The target is a Thoeris anti-defense 2-like domain-containing protein from Lactobacillaceae.

Target sequence: MTFEQALSLLKQGKKLVRQNWSGSEEYILLIAQPKFAGQPVNPYFLIKTAEAPAWSMFQPTTCDLLATDWIEVDEQ

Starting minibinder sequence: SEMERRLIAELEQLLREAKALREEVKDAPDLADDVDDIINMIEEAIKERSGLVQSIMIATDLMDFIREKYAAKQ

Predicted starting complex, target first:
């Protein structure tokens, strides 16, 4: 699917991954309503990897935004 | 520094909350595994005294995300 379609699923709390990622990337997710010190902050993506750190902030590249190989990760 | 001590105290509180969440979600293996990864991230940040603010943000928001996912399964 396109990133536009993936973003709609991310907003629903779904986990997405690029099919052609061949490294340790497991999935990304969207923190849609983050807060810091009790104040709302801008939404951000997290990426989970099989290598440490397991969680880090994810910044999509232009290639990621234009990609069509996004797939939903099964919750199970 | 005093700021570092306060950030570590915040992470120690989050670690206690993550361990409680781990027990709460033990019947949802996918979520339990995610909480184990949060616990490890917090423990690593405290041990290394590194990434303290980022770890607080990620742990707080990710535990809320997991709580919402778990509530939706009930």
């Amino acid at each position: 699917m396109t990133f536009e379609q993936a973003l709609s699923l991310l907003k629903q709390g779904k986990k997405l991954v690029r099919q052609n990622w061949s490294g340790s990337e497991e999935y990304i997710l969207l923190i849609a309503q983050p807060k810091f010190a009790g104040q709302p902050v801008n939404p951000y993506f997290l990426i989970k990897t099989a290598e440490a750190p397991a969680w880090s902030m994810f910044q999509p590249t232009t290639c990621d935004l234009l990609a069509t190989d996004w797939i939903e990760v099964d919750e199970q | 520094s005093e700021m570092e001590r306060r950030l570590i105290a915040e992470l120690e509180q989050l670690l206690r909350e993550a361990k409680a969440l781990r027990e709460e979600v033990k019947d949802a293996p996918d979520l339990a595994d995610d909480v184990d990864d949060i616990i490890n991230m917090i423990e690593e940040a405290i041990k290394e005294r590194s990434g303290l603010v980022q770890s607080i943000m990620i742990a707080t928001d990710l535990m809320d995300f997991i709580r919402e996912k778990y509530a939706a399964k009930q």

Every structure and every change in binding described here is computed, not measured.

## Step 1: D34M and F65E

Together, D34M and F65E in the binder are expected to leave affinity about intact, and the starting sequence remains the working design. Asp34, on binder helix 2, forms salt bridges with target Lys15 and Lys48 and a hydrogen bond with Tyr27. Methionine keeps only its packing against target Trp55. On helix 3, Phe65 covers target Gly13, Leu29 and Ile31, whereas glutamate finds no lasting partner. The contacts do not explain why these losses cost so little.

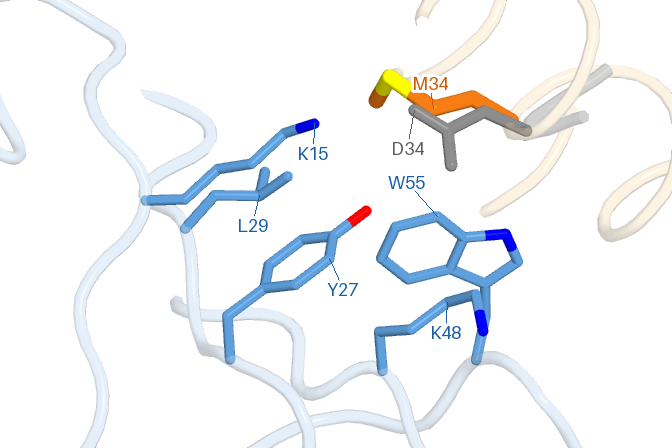
D34M, with the old side chain in gray, the new one in orange, and target Lys15, Tyr27, Lys48 and Trp55 in blue. In every panel, a dashed line is a polar contact in that particular model; the text counts only contacts that most of the models share.

## Step 2: D37W and D64S

With D37W and D64S, the binder is predicted to bind less readily, so neither is kept. Asp37, on helix 2, pairs with target Lys48 and rests against Ala54, while Asp64, on helix 3, has no stable contact. The mutant cannot be placed reliably on the target. Tryptophan's bulk is a plausible cause, though this step does not separate the mutations.

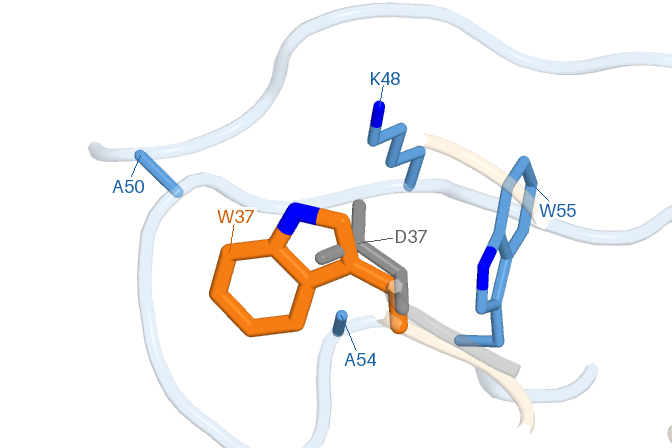
D37W beside target Lys48, Ala54 and Trp55.

## Step 3: D30E and K69H

The thing to know about D30E and K69H is that they leave the modelled interaction much as it was, and the working design stands. On helix 2, Glu30 still touches target Gln76, but loses the hydrogen bond to its backbone and sits near the like charge of Glu75. On helix 3, His69 keeps lysine's hydrogen bond to the target's Gly13 backbone without the salt bridge to Glu75, suggesting that this bridge is dispensable.

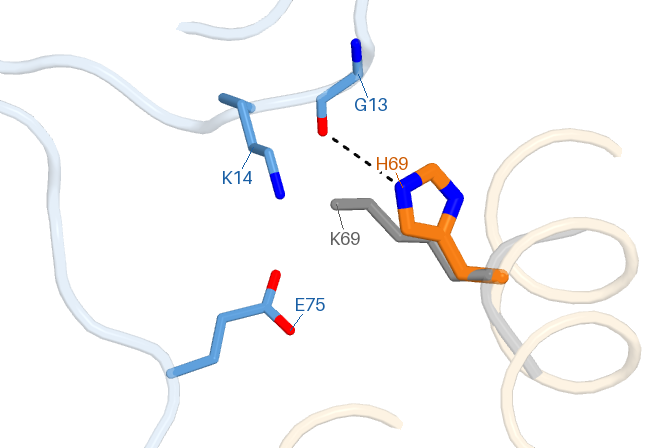
K69H beside target Gly13, Lys14 and Glu75.

## Step 4: I38W and L62V

The model estimates that I38W with L62V diminishes binding, and the pair is dropped. Ile38, on helix 2, only grazes target Trp55, while Leu62, on helix 3, lies against both Leu29 and Trp55. No dependable bound structure emerges for the mutant. Tryptophan may crowd this hydrophobic patch, or the shorter valine may leave it underfilled.

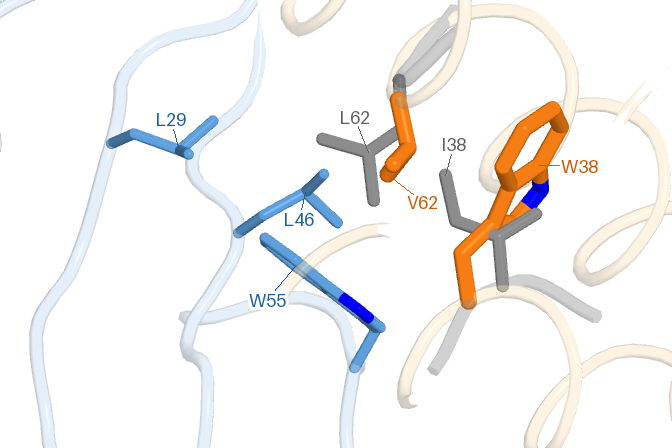
L62V and I38W with target Leu29, Leu46 and Trp55.

## Step 5: D61N

With D61N, predicted affinity improves greatly, and this variant becomes the working design. Asp61, on helix 3, sits against target Ile31, Pro34 and Tyr44, hydrogen bonding to Tyr44 and the Lys35 backbone. Asparagine keeps those bonds and the packing with Ile31 and Pro34. Elsewhere, binder Ile56 meets target Phe36, and backbone hydrogen bonds appear between binder Asp34 and target Trp55 and between binder Met57 and target Tyr44.

The two side chains are nearly the same shape, so the likely difference is charge. A neutral amide is easier to withdraw from water into partly hydrophobic surroundings, and it can donate hydrogen bonds as well as accept them.

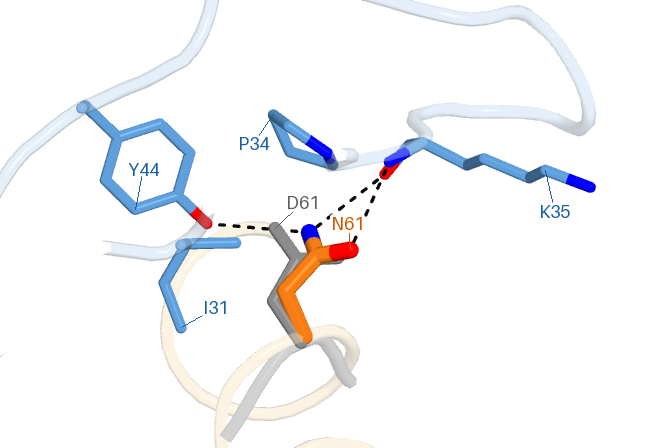
D61N among target Ile31, Pro34, Lys35 and Tyr44.

## Step 6: I56Y and F65M

In the mutant carrying I56Y and F65M, both on helix 3, computed binding is roughly preserved, and the working design is unchanged. Tyrosine only brushes target Phe36, where isoleucine packed. Methionine reaches target Leu29 but gives up phenylalanine's contact with Gly13 and Ile31. Binder Asp34 also loses some polar contacts. As in step 1, the ring at position 65 appears replaceable.

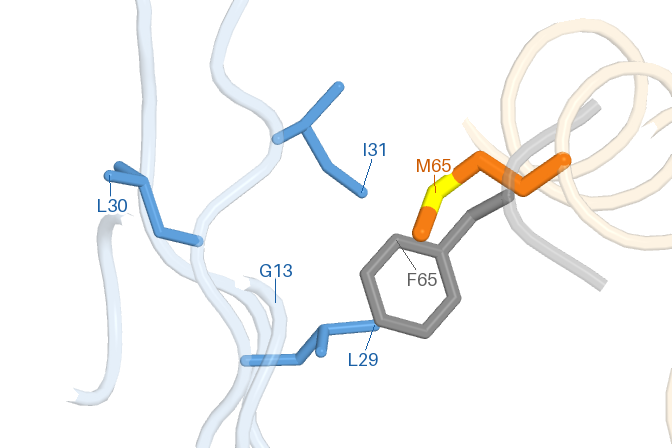
F65M near target Gly13, Leu29 and Ile31.

## Step 7: S50P and G51N

S50P and G51N in the binder are expected to lower affinity and are set aside. Both lie in the loop between helices 2 and 3, with no persistent target contact before or after. The backbone hydrogen bond between binder Asp34 and target Trp55 disappears. Adding proline and removing glycine both restrict a backbone, so the loop may hold the helices less favorably.

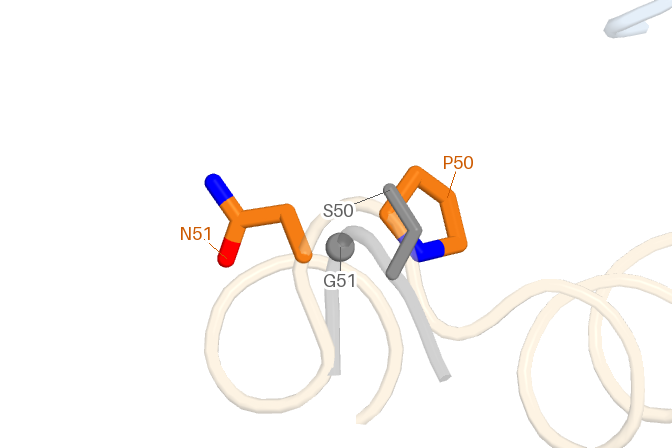
S50P and G51N in the binder, with no target residue near enough to draw.

## Step 8: D34Y

Given D34Y, the binder is predicted to bind far less readily, so Asp34 stays. Its carboxylate engages target Lys15, Lys48 and Tyr27, next to Trp55. The tyrosine variant has no trustworthy placement. Lost charge is probably not the whole reason, since methionine is tolerated in step 1, albeit in a different background. A rigid ring may simply not fit.

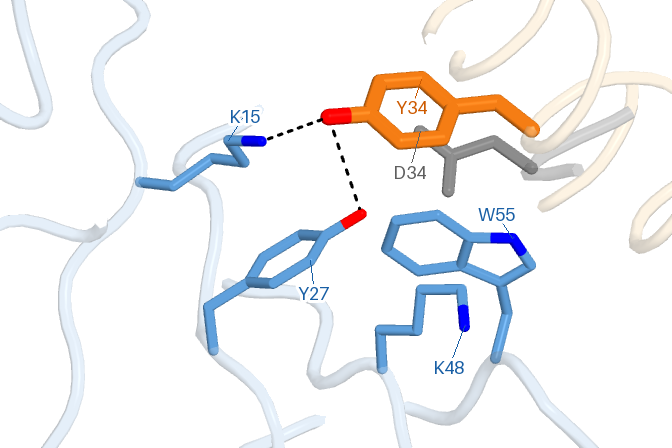
D34Y among target Lys15, Tyr27, Lys48 and Trp55.

## Step 9: D30S and E44H

The point about D30S and E44H is that they strengthen the predicted interaction, and both enter the working design. Ser30 holds target Gln76 through a hydrogen bond between backbones, which needs no acidic side chain. Farther along helix 2, His44 settles against target Pro53, where glutamate had no steady partner, and binder Met41 joins it there. Added packing on this target loop may help, but neither mutation can be credited alone.

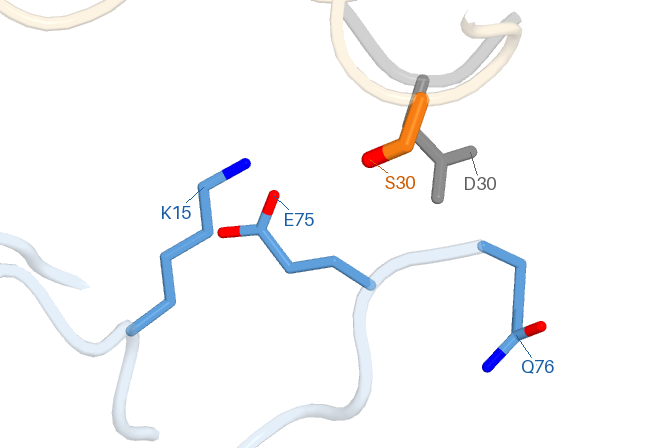
D30S near target Lys15, Glu75 and Gln76.

## Step 10: I58D and N61W

By the model's estimate, I58D with N61W sharply diminishes binding, and both are discarded. Ile58, on helix 3, nestles against target Leu46, Ser56 and Met57. Aspartate gains a hydrogen bond to target Tyr44 but leaves Ser56 and Met57 and puts a charge against Leu46. Binder Trp61 retains only contact with target Ile31, losing asparagine's hydrogen bonds. Either burying a charge or losing those bonds could be costly.

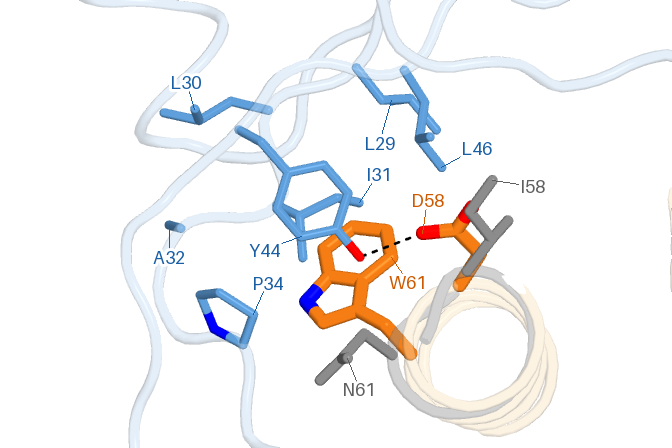
N61W and I58D with target Ile31, Pro34, Tyr44 and Leu46.

## Step 11: D37G and K69Q

For D37G with K69Q, computed affinity improves over the working design, and both are carried forward. Gly37 gives up the salt bridge to target Lys48 and only skims Ala54 and Trp55. Binder Asp33 and Asp34 lose their bridges to that lysine too. Meanwhile, binder Asn40 comes to rest on target Ala52 and Ala54, hydrogen bonding to the latter's backbone. Binder Gln69 keeps the bond to target Gly13 but not the bridge to Glu75.

Removing a side chain may let helix 2 approach the target loop more closely, although glutamine's share of the gain is unknown.

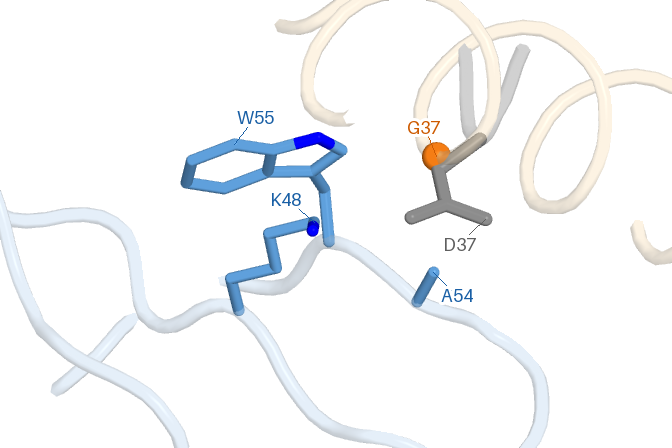
D37G facing target Lys48, Ala54 and Trp55.

## Step 12: D34R and M57R

In the D34R and M57R mutant, predicted binding is greatly diminished, and the pair is rejected. The bound arrangement is too uncertain to read, so the old contacts must guide us. Arginine at 34 would bring positive charge toward target Lys15, the aspartate's partner. On helix 3, binder Met57 lies against target Phe36, Tyr44 and Met57, a largely nonpolar surface that probably suits arginine poorly.

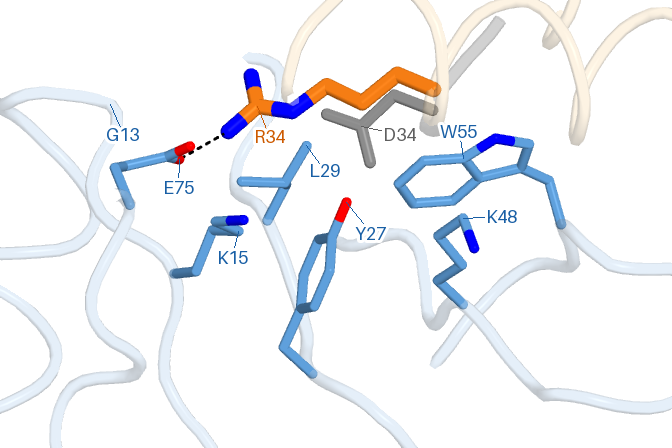
D34R amid target Lys15, Tyr27, Lys48 and Trp55.

## Step 13: G37W

G37W in the binder is expected to lower affinity greatly, so glycine stays. Tryptophan does contact target Ala54, but binder Asn40 loses its hold on target Ala52 and Ala54. This single mutation supports the suspicion from step 2 that bulk at position 37 props helix 2 away from the target.

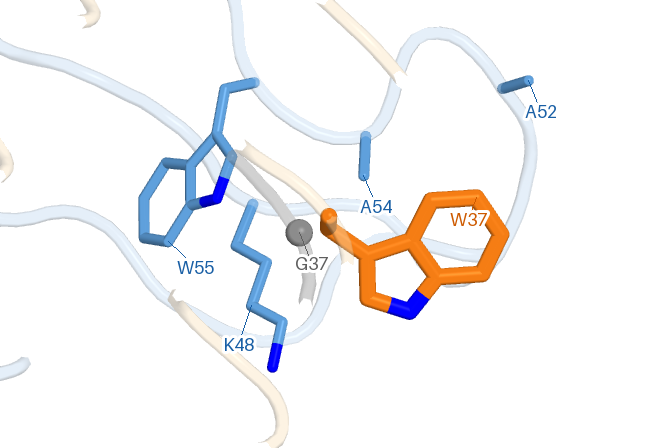
G37W beside target Lys48, Ala52, Ala54 and Trp55.

## Step 14: D33I and H44N

Carrying D33I and H44N on helix 2, the binder is modelled as binding less readily, and neither is adopted. Position 33 has only glancing contact with target Lys48 either way. His44 leans on target Ala52 and Pro53, which the smaller asparagine scarcely reaches. Binder Asn40 also slips from target Ala52, and binder Gln69 loses its bond to target Gly13. Looser packing on the Ala52 and Pro53 loop is a reasonable explanation, though D33I may contribute.

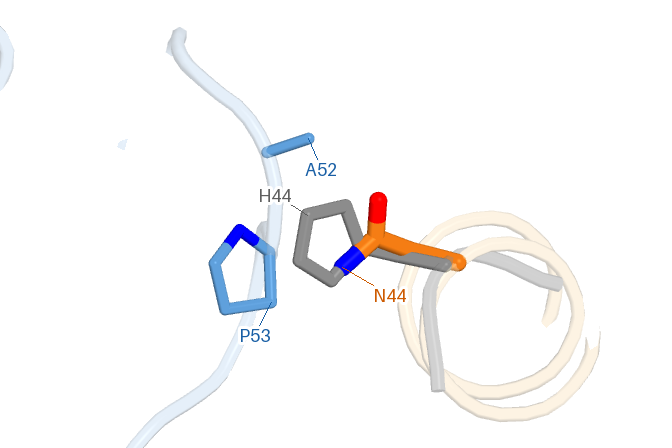
H44N next to target Ala52 and Pro53.

## Step 15: I58F and N61Y

What matters about I58F and N61Y is that they greatly weaken the computed interaction, so the working design stands. Phe58 keeps isoleucine's partners and adds target Tyr44. Tyr61, like tryptophan earlier, touches only target Ile31 and loses the hydrogen bonds to Lys35 and Tyr44. Along helix 3, Gln54, Leu62 and Phe65 each lose packing, suggesting that the added rings keep the helix from seating.

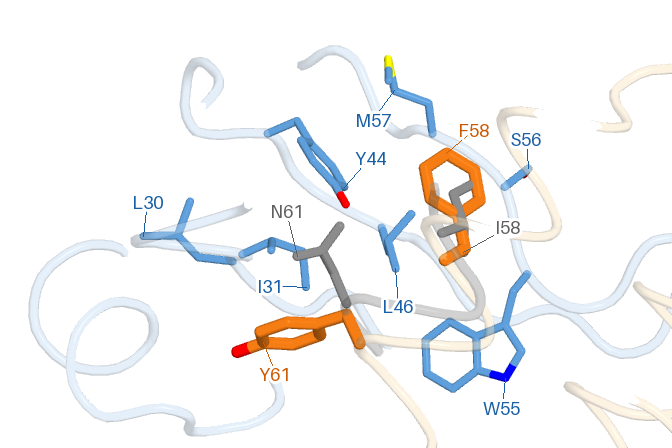
I58F and N61Y with target Ile31, Tyr44, Leu46, Ser56 and Met57.

## Step 16: N40L

The model estimates that N40L makes little difference to binding, and Asn40 is retained. Leucine still meets target Ala52 but loses Ala54, including the backbone hydrogen bond. Binder His44 leaves target Pro53, while binder Asp34 regains its salt bridge to target Lys48. These shifts may offset one another. They also suggest that losing asparagine's hydrogen bond cannot alone explain step 13.

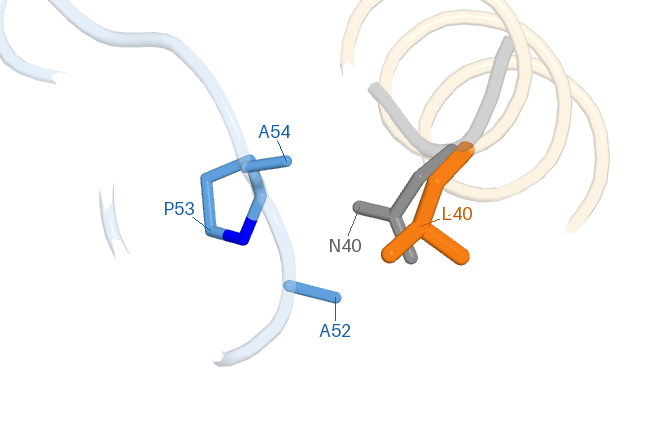
N40L alongside target Ala52, Pro53 and Ala54.

## Step 17: I58V and L62M

With I58V and L62M, predicted affinity falls below that of the working design, and neither is kept. Val58 touches target Leu46 but no longer Ser56 or Met57, while binder Met62 keeps leucine's partners, target Leu29, Leu46 and Trp55. Underfilling at position 58 is a likely cause, but methionine's extra flexibility could also carry a cost.

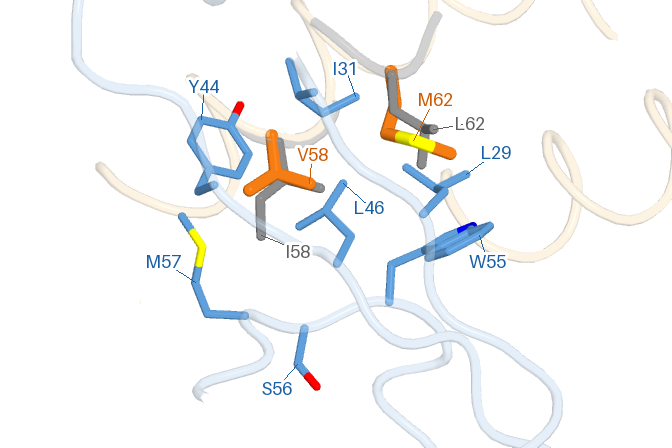
L62M and I58V with target Leu29, Leu46, Trp55, Ser56 and Met57.

## What this target wants

The best design overall carries D30S, D37G, E44H, D61N and K69Q. It is predicted to bind far better than the start, and its interface is modelled with confidence.

Final sequence: SEMERRLIAELEQLLREAKALREEVKDAPSLADDVDGIINMIEHAIKERSGLVQSIMIATNLMDFIREQYAAKQ

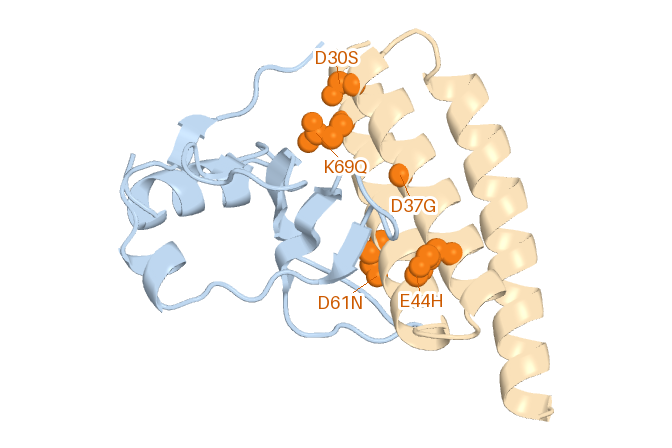
The whole final complex, with the target in pale blue, the binder in pale orange and the side chains that differ from the start as orange spheres.

The predictions favor a helix 3 that presents fitted hydrophobic side chains around one small, neutral polar residue. That residue, Asn61, gives the clearest individual gain and hydrogen bonds to target Tyr44 and the Lys35 backbone. Around it, binder Met57 covers target Phe36, Tyr44 and Met57, binder Ile58 covers target Leu46, Ser56 and Met57, and binder Leu62 covers target Leu29, Leu46 and Trp55. Every replacement at these hydrophobic positions fares worse, though always alongside a second mutation. Binder positions 56, 65 and 69 appear more forgiving.

On helix 2, the predictions favor Asp34 facing target Lys15 and Tyr27, glycine at 37, and Met41 and His44 against the target loop around Pro53. Position 40 accepts asparagine or leucine, and salt bridges to target Lys48 and Glu75 seem optional.

They most clearly disfavor tyrosine at binder position 34, tryptophan at 37 and a negative charge at 61. Paired mutations also caution against arginine at 34 or 57, large rings at 61, a change of size or charge at 58, and stiffening the loop between the two binding helices.